Interviewer: What surface of the target does this minibinder cover?

Designer: It covers an exposed strand and the neighbouring helix of a thioesterase domain-containing protein from Synechococcales. Every structure here is modelled, and every binding verdict is a prediction drawn from those models rather than a measurement.

Interviewer: The target sequence is: MQDKLTDSVTPQPWRLCKRVLPQHTDHAGVMWHGAYVAWLEEARVEALAAAGLSYSAMATMGVEMPVVAMNLEYRRSIRHGDQIVLESHCGSQSGVRWPWRSCFLLDGLVMAEARVELVILGRGRLLRQPPEAVRPALSALQGGPSNTLE

The 65-residue starting binder is: SNIADLVGVEPRIHMFFPPTEDMTEAEARSVAETVLRILGYDADTRFDVELERLPDRGLVTIRVR

Modelled complex:
């Protein structure tokens, strides 16, 4: 049995499965920009909760993770009724920034890609290192979901 | 922006479109207002929007001031 650390294997992505509803679209039935951004946030929130740290728990600790940069690249229109899998990875910390990379997939086809950069605030101050209490969840976030769930 | 003041960083959003997409300045500004609000910026956040046509794509840049 191979040791997971010795394989050149990309971690499993965090997955958010969504059906496009009329509320997500413009009058032509095409998914609008706000829906992409809202789904990216939902993906981060759900992944972090699955990694053991809800956003409500972070708020209680005075910890925030605001977005300070985003690149969003549209390739193909997403339409009402499409079943999208939004796959995401939390990358390596670069300076004070935490990268979150995502792909919007329709039947395996990349419809859009995103890179989001977050920073960590503790009680309104920019932190170079996350508080000790949140570090296990951030490490789990970077490692991807366990094989026991979807 | 409250987030920009707190962290001392000028947040930036880049949105890349296929070359066949058109967007007016008014549309880009409306999109920027919506995107910034979803990202948690206050409604009175100051920002600039720039539209560029690159050789292989369109680009909207949103810079929070």
């Amino acid at each position: 049995m191979q040791d997971k650390l010795t394989d050149s294997v990309t971690p499993q992505p965090w997955r958010l499965c969504k059906r496009v509803l009329p509320q997500h679209t413009d009058h032509a039935g095409v998914m609008w920009h706000g829906a992409y951004v809202a789904w990216l946030e939902e993906a981060r929130v759900e992944a972090l909760a699955a990694a053991g740290l809800s956003y409500s728990a972070m708020a209680t600790m005075g910890v925030e993770m605001p977005v300070v940069a985003m690149n969003l690249e549209y390739r193909r229109s997403i339409r009402h009724g499409d079943q999208i899998v939004l796959e995401s990875h939390c990358g390596s910390q670069s300076g004070v920034r935490w990268p979150w990379r995502s792909c919007f997939l329709l039947d395996g086809l990349v419809m859009a890609e995103a890179r989001v950069e977050l920073v960590i605030l503790g009680r309104g101050r920019l932190l170079r290192q996350p508080p000790e209490a949140v570090r296990p969840a951030l490490s789990a976030l970077q490692g991807g979901p366990s094989n026991t769930l979807e | 922006s409250n987030i920009a003041d707190l962290v001392g960083v000028e947040p930036r959003i880049h949105m890349f479109f296929p070359p066949t997409e058109d967007m007016t300045e008014a549309e880009a500004r409306s999109v920027a207002e919506t995107v910034l609000r979803i990202l948690g910026y206050d409604a009175d956040t100051r920002f600039d929007v720039e539209l560029e046509r690159l050789p292989d794509r369109g680009l909207v840049t949103i810079r929070v001031r």

How do they fit together?

Designer: A binder strand and the loop after it pair backbone to backbone with the target from Val68 to Tyr74. A binder helix lies against target Trp32, His33, Gly34, Val37 and Ala38. This design is the current lead until another beats it.

Interviewer: Leu39, on the binder helix, rests against target Val37, Val67 and Met70. What's the binding verdict on Leu39→Tyr?

Designer: Unfavorable: much weaker predicted binding. Tyrosine reaches the same residues, but binder Met15 loses target His33. The larger, hydroxyl-bearing ring probably fits this hydrophobic patch poorly.

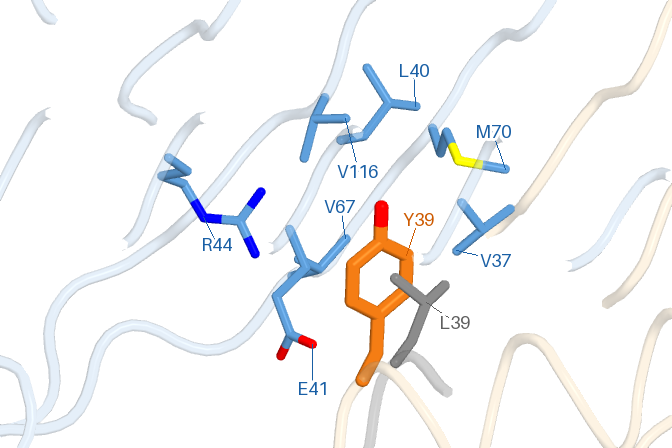
Leu39→Tyr, with the old side chain gray, the new one orange, and target residues including Val37, Val67 and Met70 blue. Throughout, dashed lines are the polar contacts of just the one model drawn; a bond that most other predictions lack is treated as absent in the text.

Interviewer: Binder Ile13 touches target Met70, and binder Val31 touches target His33. Binder Phe16 lies against target Asn71 and Glu73, pairing with Leu72 and Tyr74. Good or bad for binding: Ile13→Arg/Phe16→Thr/Val31→Gln?

Designer: Very bad, by prediction. The binder shifts: Arg13 meets target Val68, Thr16 pairs with target Met70 and Leu72, and Gln31 stays on target His33. Binder Arg12 loses its backbone bonds. Removing hydrophobic side chains may unsettle the strand, though no single mutation can be blamed.

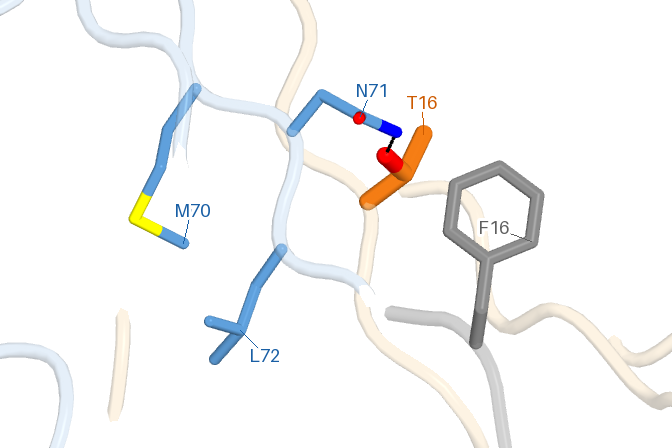
Phe16→Thr beside target Met70, Asn71 and Leu72, with the old binder laid onto the new pose.

Interviewer: Binder His14 pairs with target Met70 and Leu72, and both touches and hydrogen-bonds to Asn71. What does His14→Asn do to affinity?

Designer: It leaves predicted affinity about the same. Asparagine gives up the packing but keeps the hydrogen bonds, suggesting that the ring adds little. His14 stays.

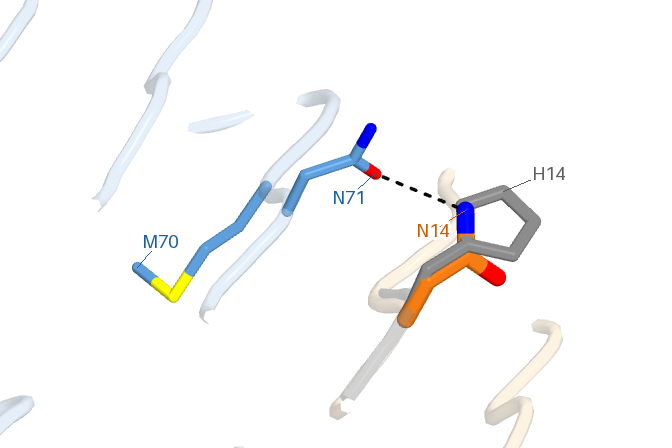
His14→Asn beside target Met70 and Asn71.

Interviewer: Thr34, on the binder helix, leans on target Trp32. Would Thr34→Ile make the binder better?

Designer: Probably not; it looks unchanged in the model and is not kept. Isoleucine meets the same tryptophan, and its extra hydrophobicity apparently buys nothing.

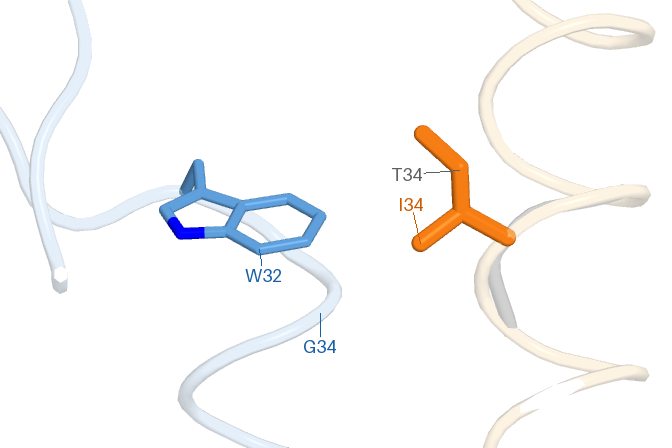
Thr34→Ile near target Trp32 and Gly34.

Interviewer: Binder Ile3 touches target Pro66, binder Pro11 touches target Val68, and binder Arg12 pairs with target Val68 and Met70. What's the verdict on Ile3→Thr/Pro11→Tyr/Arg12→Phe?

Designer: Unfavorable: far weaker computed binding. Tyr11 and Phe12 keep their predecessors' contacts. Thr3 leaves target Pro66 for Arg125, and the binder's N-terminus gains hydrogen bonds to target Leu126, Arg128 and Gln129. These contacts don't readily explain so large a drop.

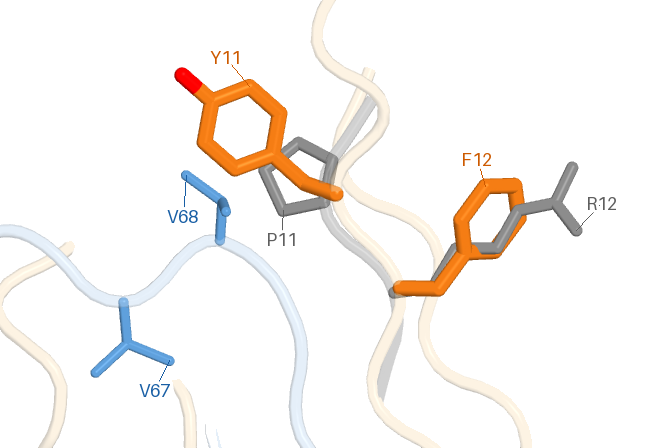
Pro11→Tyr/Arg12→Phe beside target Val67 and Val68.

Interviewer: Pro11, in the binder strand, still touches only target Val68. Good or bad: Pro11→Phe?

Designer: Good, with stronger predicted binding, so this becomes the current lead. Phe11 spreads across target Val67, Val68, Ala69 and Met70. The strand changes register, meaning its pairing partners shift: binder Glu10 replaces Arg12 opposite target Val68. Binder Ile3, Leu6 and Val7 gain contacts with target Val119, Leu126 and Arg97, respectively, while binder Ile13 loses target Met70. The ring probably anchors this hydrophobic stretch, and removing proline, which lacks a backbone NH, may help the strand extend.

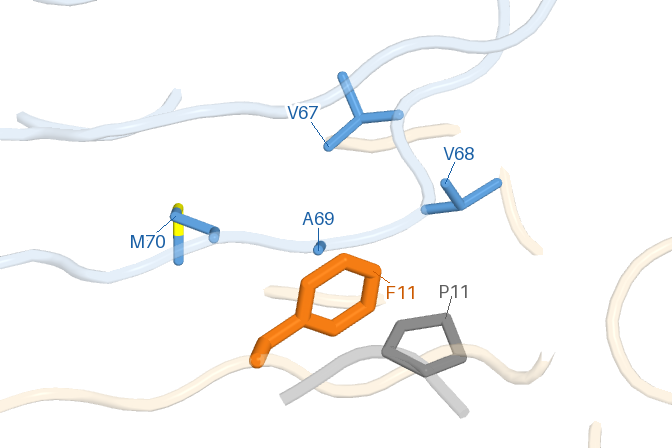
Pro11→Phe against target Val67 through Met70, with the old binder laid onto the new pose.

Interviewer: Binder Met15 now rests on target Tyr74. What does Met15→Gln do to affinity?

Designer: It leaves it about where it was, by prediction. Glutamine only grazes the tyrosine, and binder Val7 loses target Arg97 and Leu126, so these contacts seem to contribute little. Met15 stays.

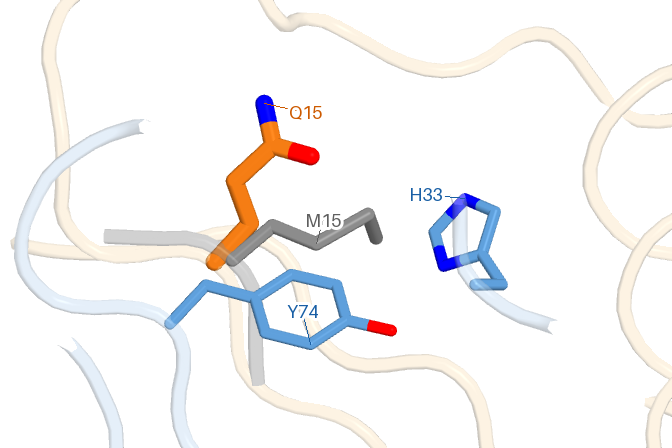
Met15→Gln near target His33 and Tyr74.

Interviewer: Binder Glu10 pairs with target Val68 and Met70. Would Glu10→Asp improve things?

Designer: Probably not; the prediction is essentially unchanged, and Glu10 stays. Aspartate keeps the pairing, though binder Val7 loses its bond to target Arg97. Since the pairing uses the backbone, a shorter side chain plausibly serves equally well.

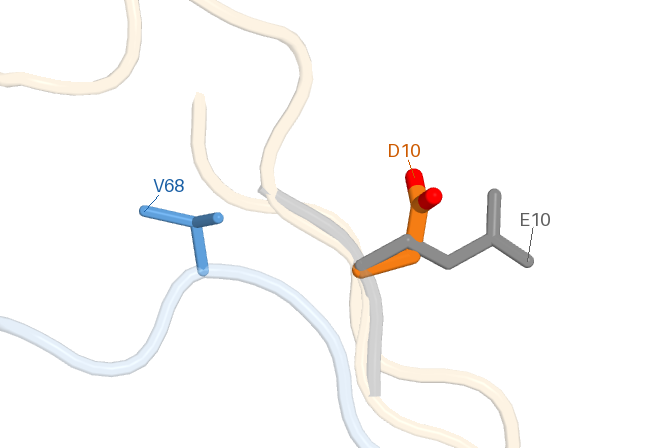
Glu10→Asp beside target Val68.

Interviewer: Alongside that Glu10 pairing, binder Leu6 touches target Leu126, and binder Phe16 covers target Glu73 through Arg75, pairing with Tyr74. What's the verdict on Leu6→Arg/Glu10→His/Phe16→Ser?

Designer: Unfavorable: much weaker modelled binding. Arg6 merely brushes target Gly124, and His10 loses the pairing and hardly reaches target Val68. Ser16 makes backbone bonds to target Leu72 and Tyr74 but lacks the ring's packing. Both ends of the strand probably loosen, though the mutations' effects can't be separated.

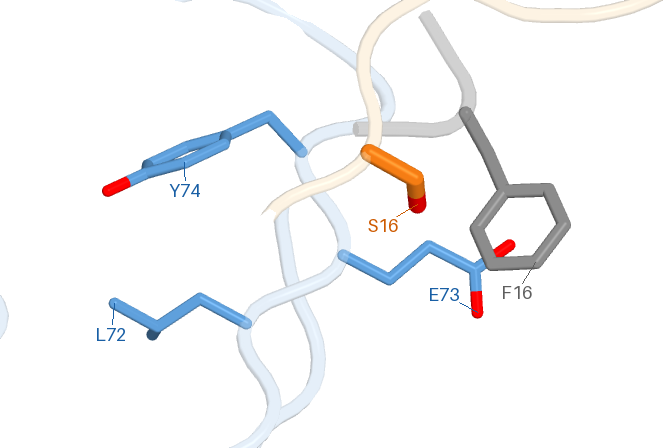
Phe16→Ser beside target Leu72, Glu73 and Tyr74, with the old binder laid onto the new pose.

Interviewer: Binder Phe11 spans target Val67 through Met70. Good or bad: Phe11→Leu?

Designer: Bad; predicted binding weakens. Leucine retains only target Ala69, although binder Val35 gains target Val37. Hydrophobicity alone seems insufficient here without the ring's breadth.

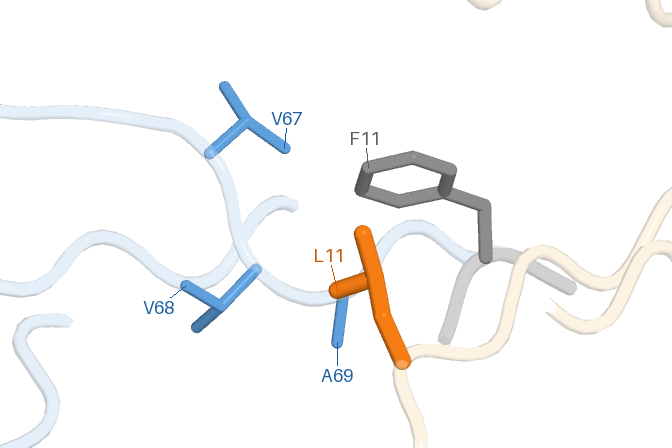
Phe11→Leu near target Val67, Val68 and Ala69, with the old binder laid onto the new pose.

Interviewer: In the current lead, Pro18, Pro19 and Glu27 have no consistent contact with the target. What does Pro18→Glu/Pro19→Gln/Glu27→Gln do to affinity?

Designer: It raises predicted affinity, and all three join Phe11 in the current lead. Gln19 settles against target Tyr74, while Glu18 and Gln27 find no lasting partner. Binder Ile13 gains target Met70 and Leu72. Binder Phe16 gains target Arg76, giving up Glu73 and the backbone bond to Tyr74. Losing the prolines may let the loop fit more closely, but the credit belongs to the set.

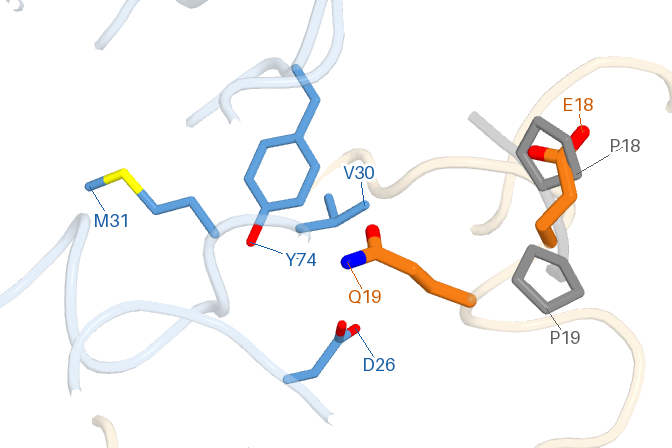
Pro18→Glu/Pro19→Gln near target Asp26, Val30, Met31 and Tyr74, with the old binder laid onto the new pose.

Interviewer: Binder Thr34 now touches target Trp32 and His33. Would Thr34→Gln make the binder better?

Designer: Probably not; it looks unchanged in the model, so Thr34 stays. Glutamine keeps both contacts and adds a hydrogen bond to target His33, which may merely replace bonds to water.

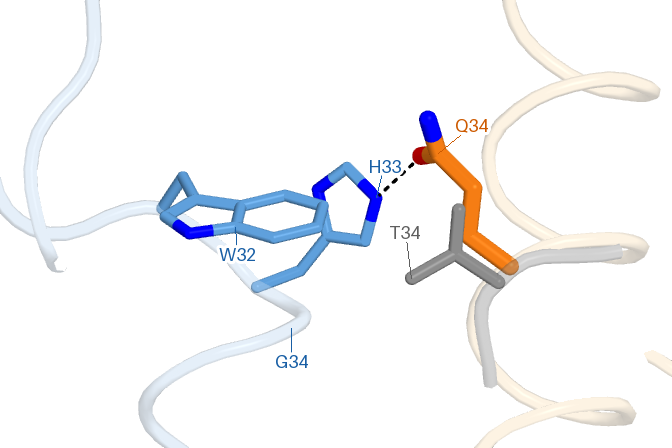
Thr34→Gln beside target Trp32, His33 and Gly34.

Interviewer: Binder Val31 also sits against target His33. What's the verdict on Val31→Glu?

Designer: Unfavorable: weaker predicted binding. Glutamate keeps the contact and adds a hydrogen bond, but binder Thr34 loses touch with that histidine. Partly burying a charge probably costs more than the bond returns.

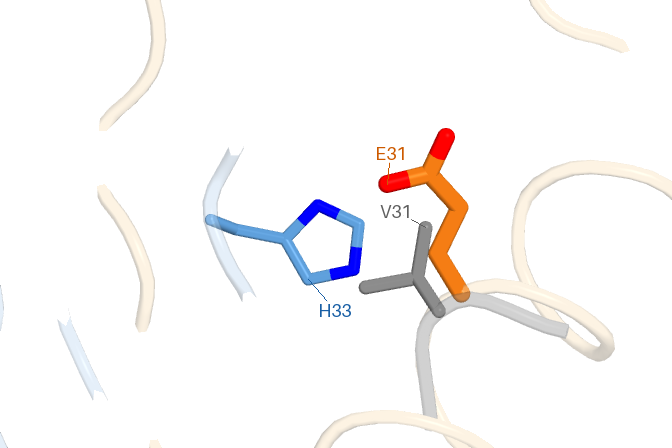
Val31→Glu beside target His33.

Interviewer: Binder Val7 touches target Val68, binder Glu10 pairs with target Val68 and Met70, and binder Phe16 covers target Tyr74 through Ser77. Good or bad: Val7→Ile/Glu10→Gln/Phe16→His?

Designer: Bad, according to the prediction. Ile7 and Gln10 keep those contacts, and Ile7 gains a backbone bond to target Arg97 as binder Gly8 loses one. His16 hydrogen-bonds to target Ser77 but packs against only Tyr74 and Arg76, and binder Ile13 loses target Met70. Reduced packing may be responsible, though no mutation is isolated.

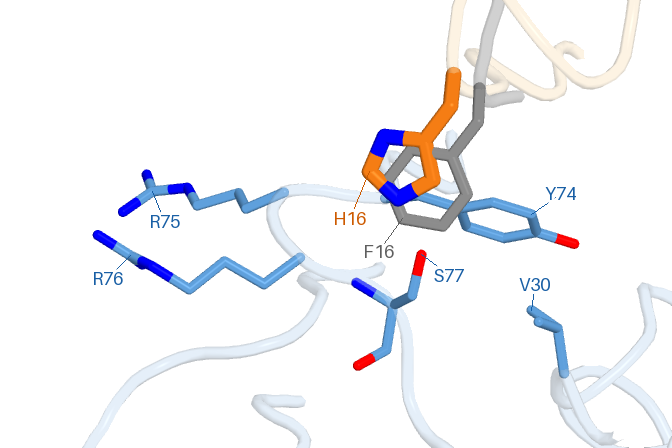
Phe16→His near target Val30 and Tyr74 through Ser77.

Interviewer: Binder Gly8 bonds through its backbone to target Arg97, binder Phe11 spans target Val67 through Met70, and binder Ala28 has no regular target partner. What does Gly8→Pro/Phe11→Pro/Ala28→Leu do to affinity?

Designer: It sharply reduces predicted affinity. Pro8 trades target Arg97 for Leu126, Pro11 touches only target Val68, and Leu28 finds no partner. The strand slips toward its starting register, with binder His14 again pairing with target Met70. Losing the ring likely contributes, given the leucine round, but the other mutations may too.

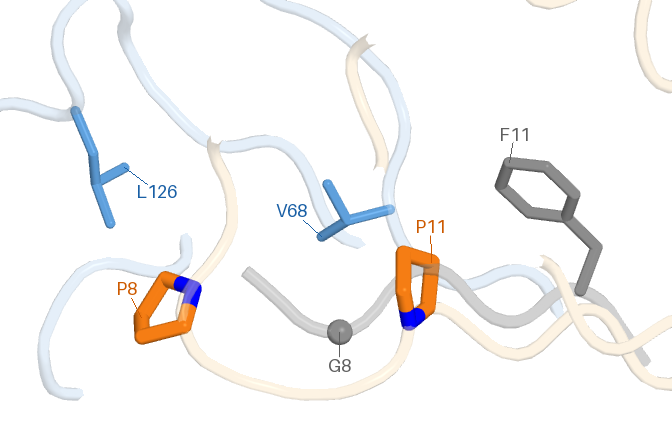
Gly8→Pro/Phe11→Pro near target Val68 and Leu126, with the old binder laid onto the new pose.

Interviewer: Binder Glu10 and Arg12 pair along target Val68, Met70 and Leu72, with Arg12 also bonding to target Asn71. Binder Ile13 touches target Met70, Leu72 and Tyr74. Would Glu10→Ser/Arg12→Glu/Ile13→Val make the binder better?

Designer: Probably not; it looks far worse in the model. Those hydrogen bonds survive, but Val13 reaches only target Tyr74. Binder Phe16 retreats from target Arg76 and Ser77 toward Glu73, and binder Gln19 loses target Tyr74. Thinner packing could explain it, as could the altered charges.

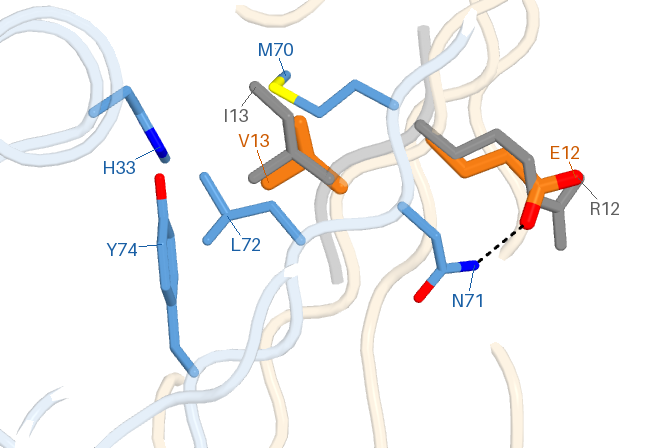
Arg12→Glu/Ile13→Val near target His33, Met70, Asn71, Leu72 and Tyr74.

Interviewer: Binder Phe11 and Phe16 cover opposite ends of the target strand, and binder Tyr41 hydrogen-bonds to the backbone of target Val67. What's the verdict on Phe11→Tyr/Phe16→Tyr/Tyr41→Trp?

Designer: Unfavorable: weaker computed binding. Both new tyrosines keep their packing and bond to the target backbone, Tyr11 at Val67 and Tyr16 at Arg76 and Ser77. But Trp41 makes no lasting contact, and binder Ile3 and Ile13 lose target Leu121 and Met70, respectively. Losing Tyr41 or burying new hydroxyls might outweigh the gains; this round can't distinguish them.

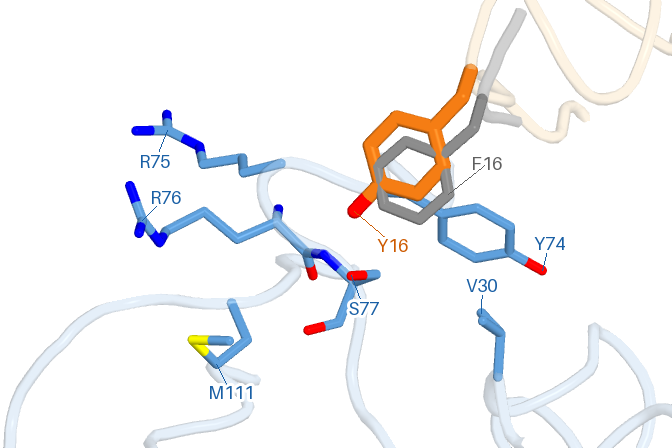
Phe16→Tyr near target Val30, Tyr74 through Ser77, and Met111.

Interviewer: Which design comes out best overall?

Designer: The one carrying Pro11→Phe/Pro18→Glu/Pro19→Gln/Glu27→Gln. It is predicted to bind far better than the start, with a confidently modelled interface.

Its sequence is: SNIADLVGVEFRIHMFFEQTEDMTEAQARSVAETVLRILGYDADTRFDVELERLPDRGLVTIRVR

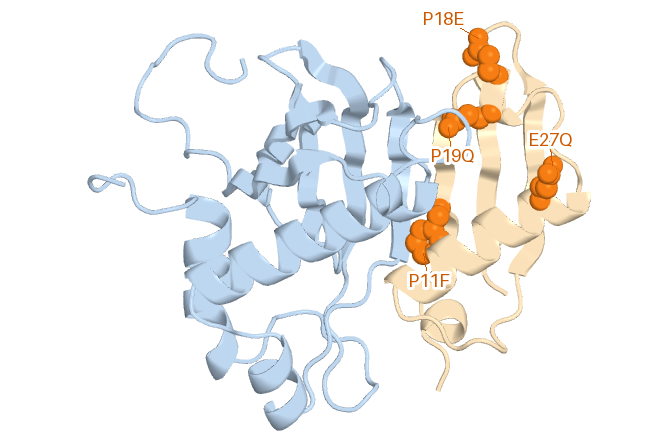
The final complex, with the target pale blue, the binder pale orange, and side chains that differ from the start as orange spheres.

Interviewer: What does this target want from a binder?

Designer: The predictions favor a strand whose positions 10, 12 and 14 pair with the backbone of target Val68, Met70, Leu72 and Tyr74, reinforced by hydrophobic packing. The clearest preference is phenylalanine at binder position 11, where proline and leucine both do less well. Binder Ile13 over target Met70 and Leu72, binder Phe16 over target Tyr74 through Ser77, and a loop without prolines at 18 and 19 also look favorable, though that evidence comes from combined mutations.

On the binder helix, the predictions favor compact nonpolar side chains: valine at 31 against target His33, and leucine at 39 against target Val37 and Val67. Binder Ile3, Ile38 and Tyr41 add contacts whose individual worth is untested. Binder positions 10, 14, 15 and 34 tolerate the single mutations tried.

The models argue against a bulky ring at 39, a negative charge at 31, proline in the pairing strand, and trading hydrophobic coverage for hydrogen bonds. On this surface, an extra hydrogen bond is no guarantee of stronger predicted binding.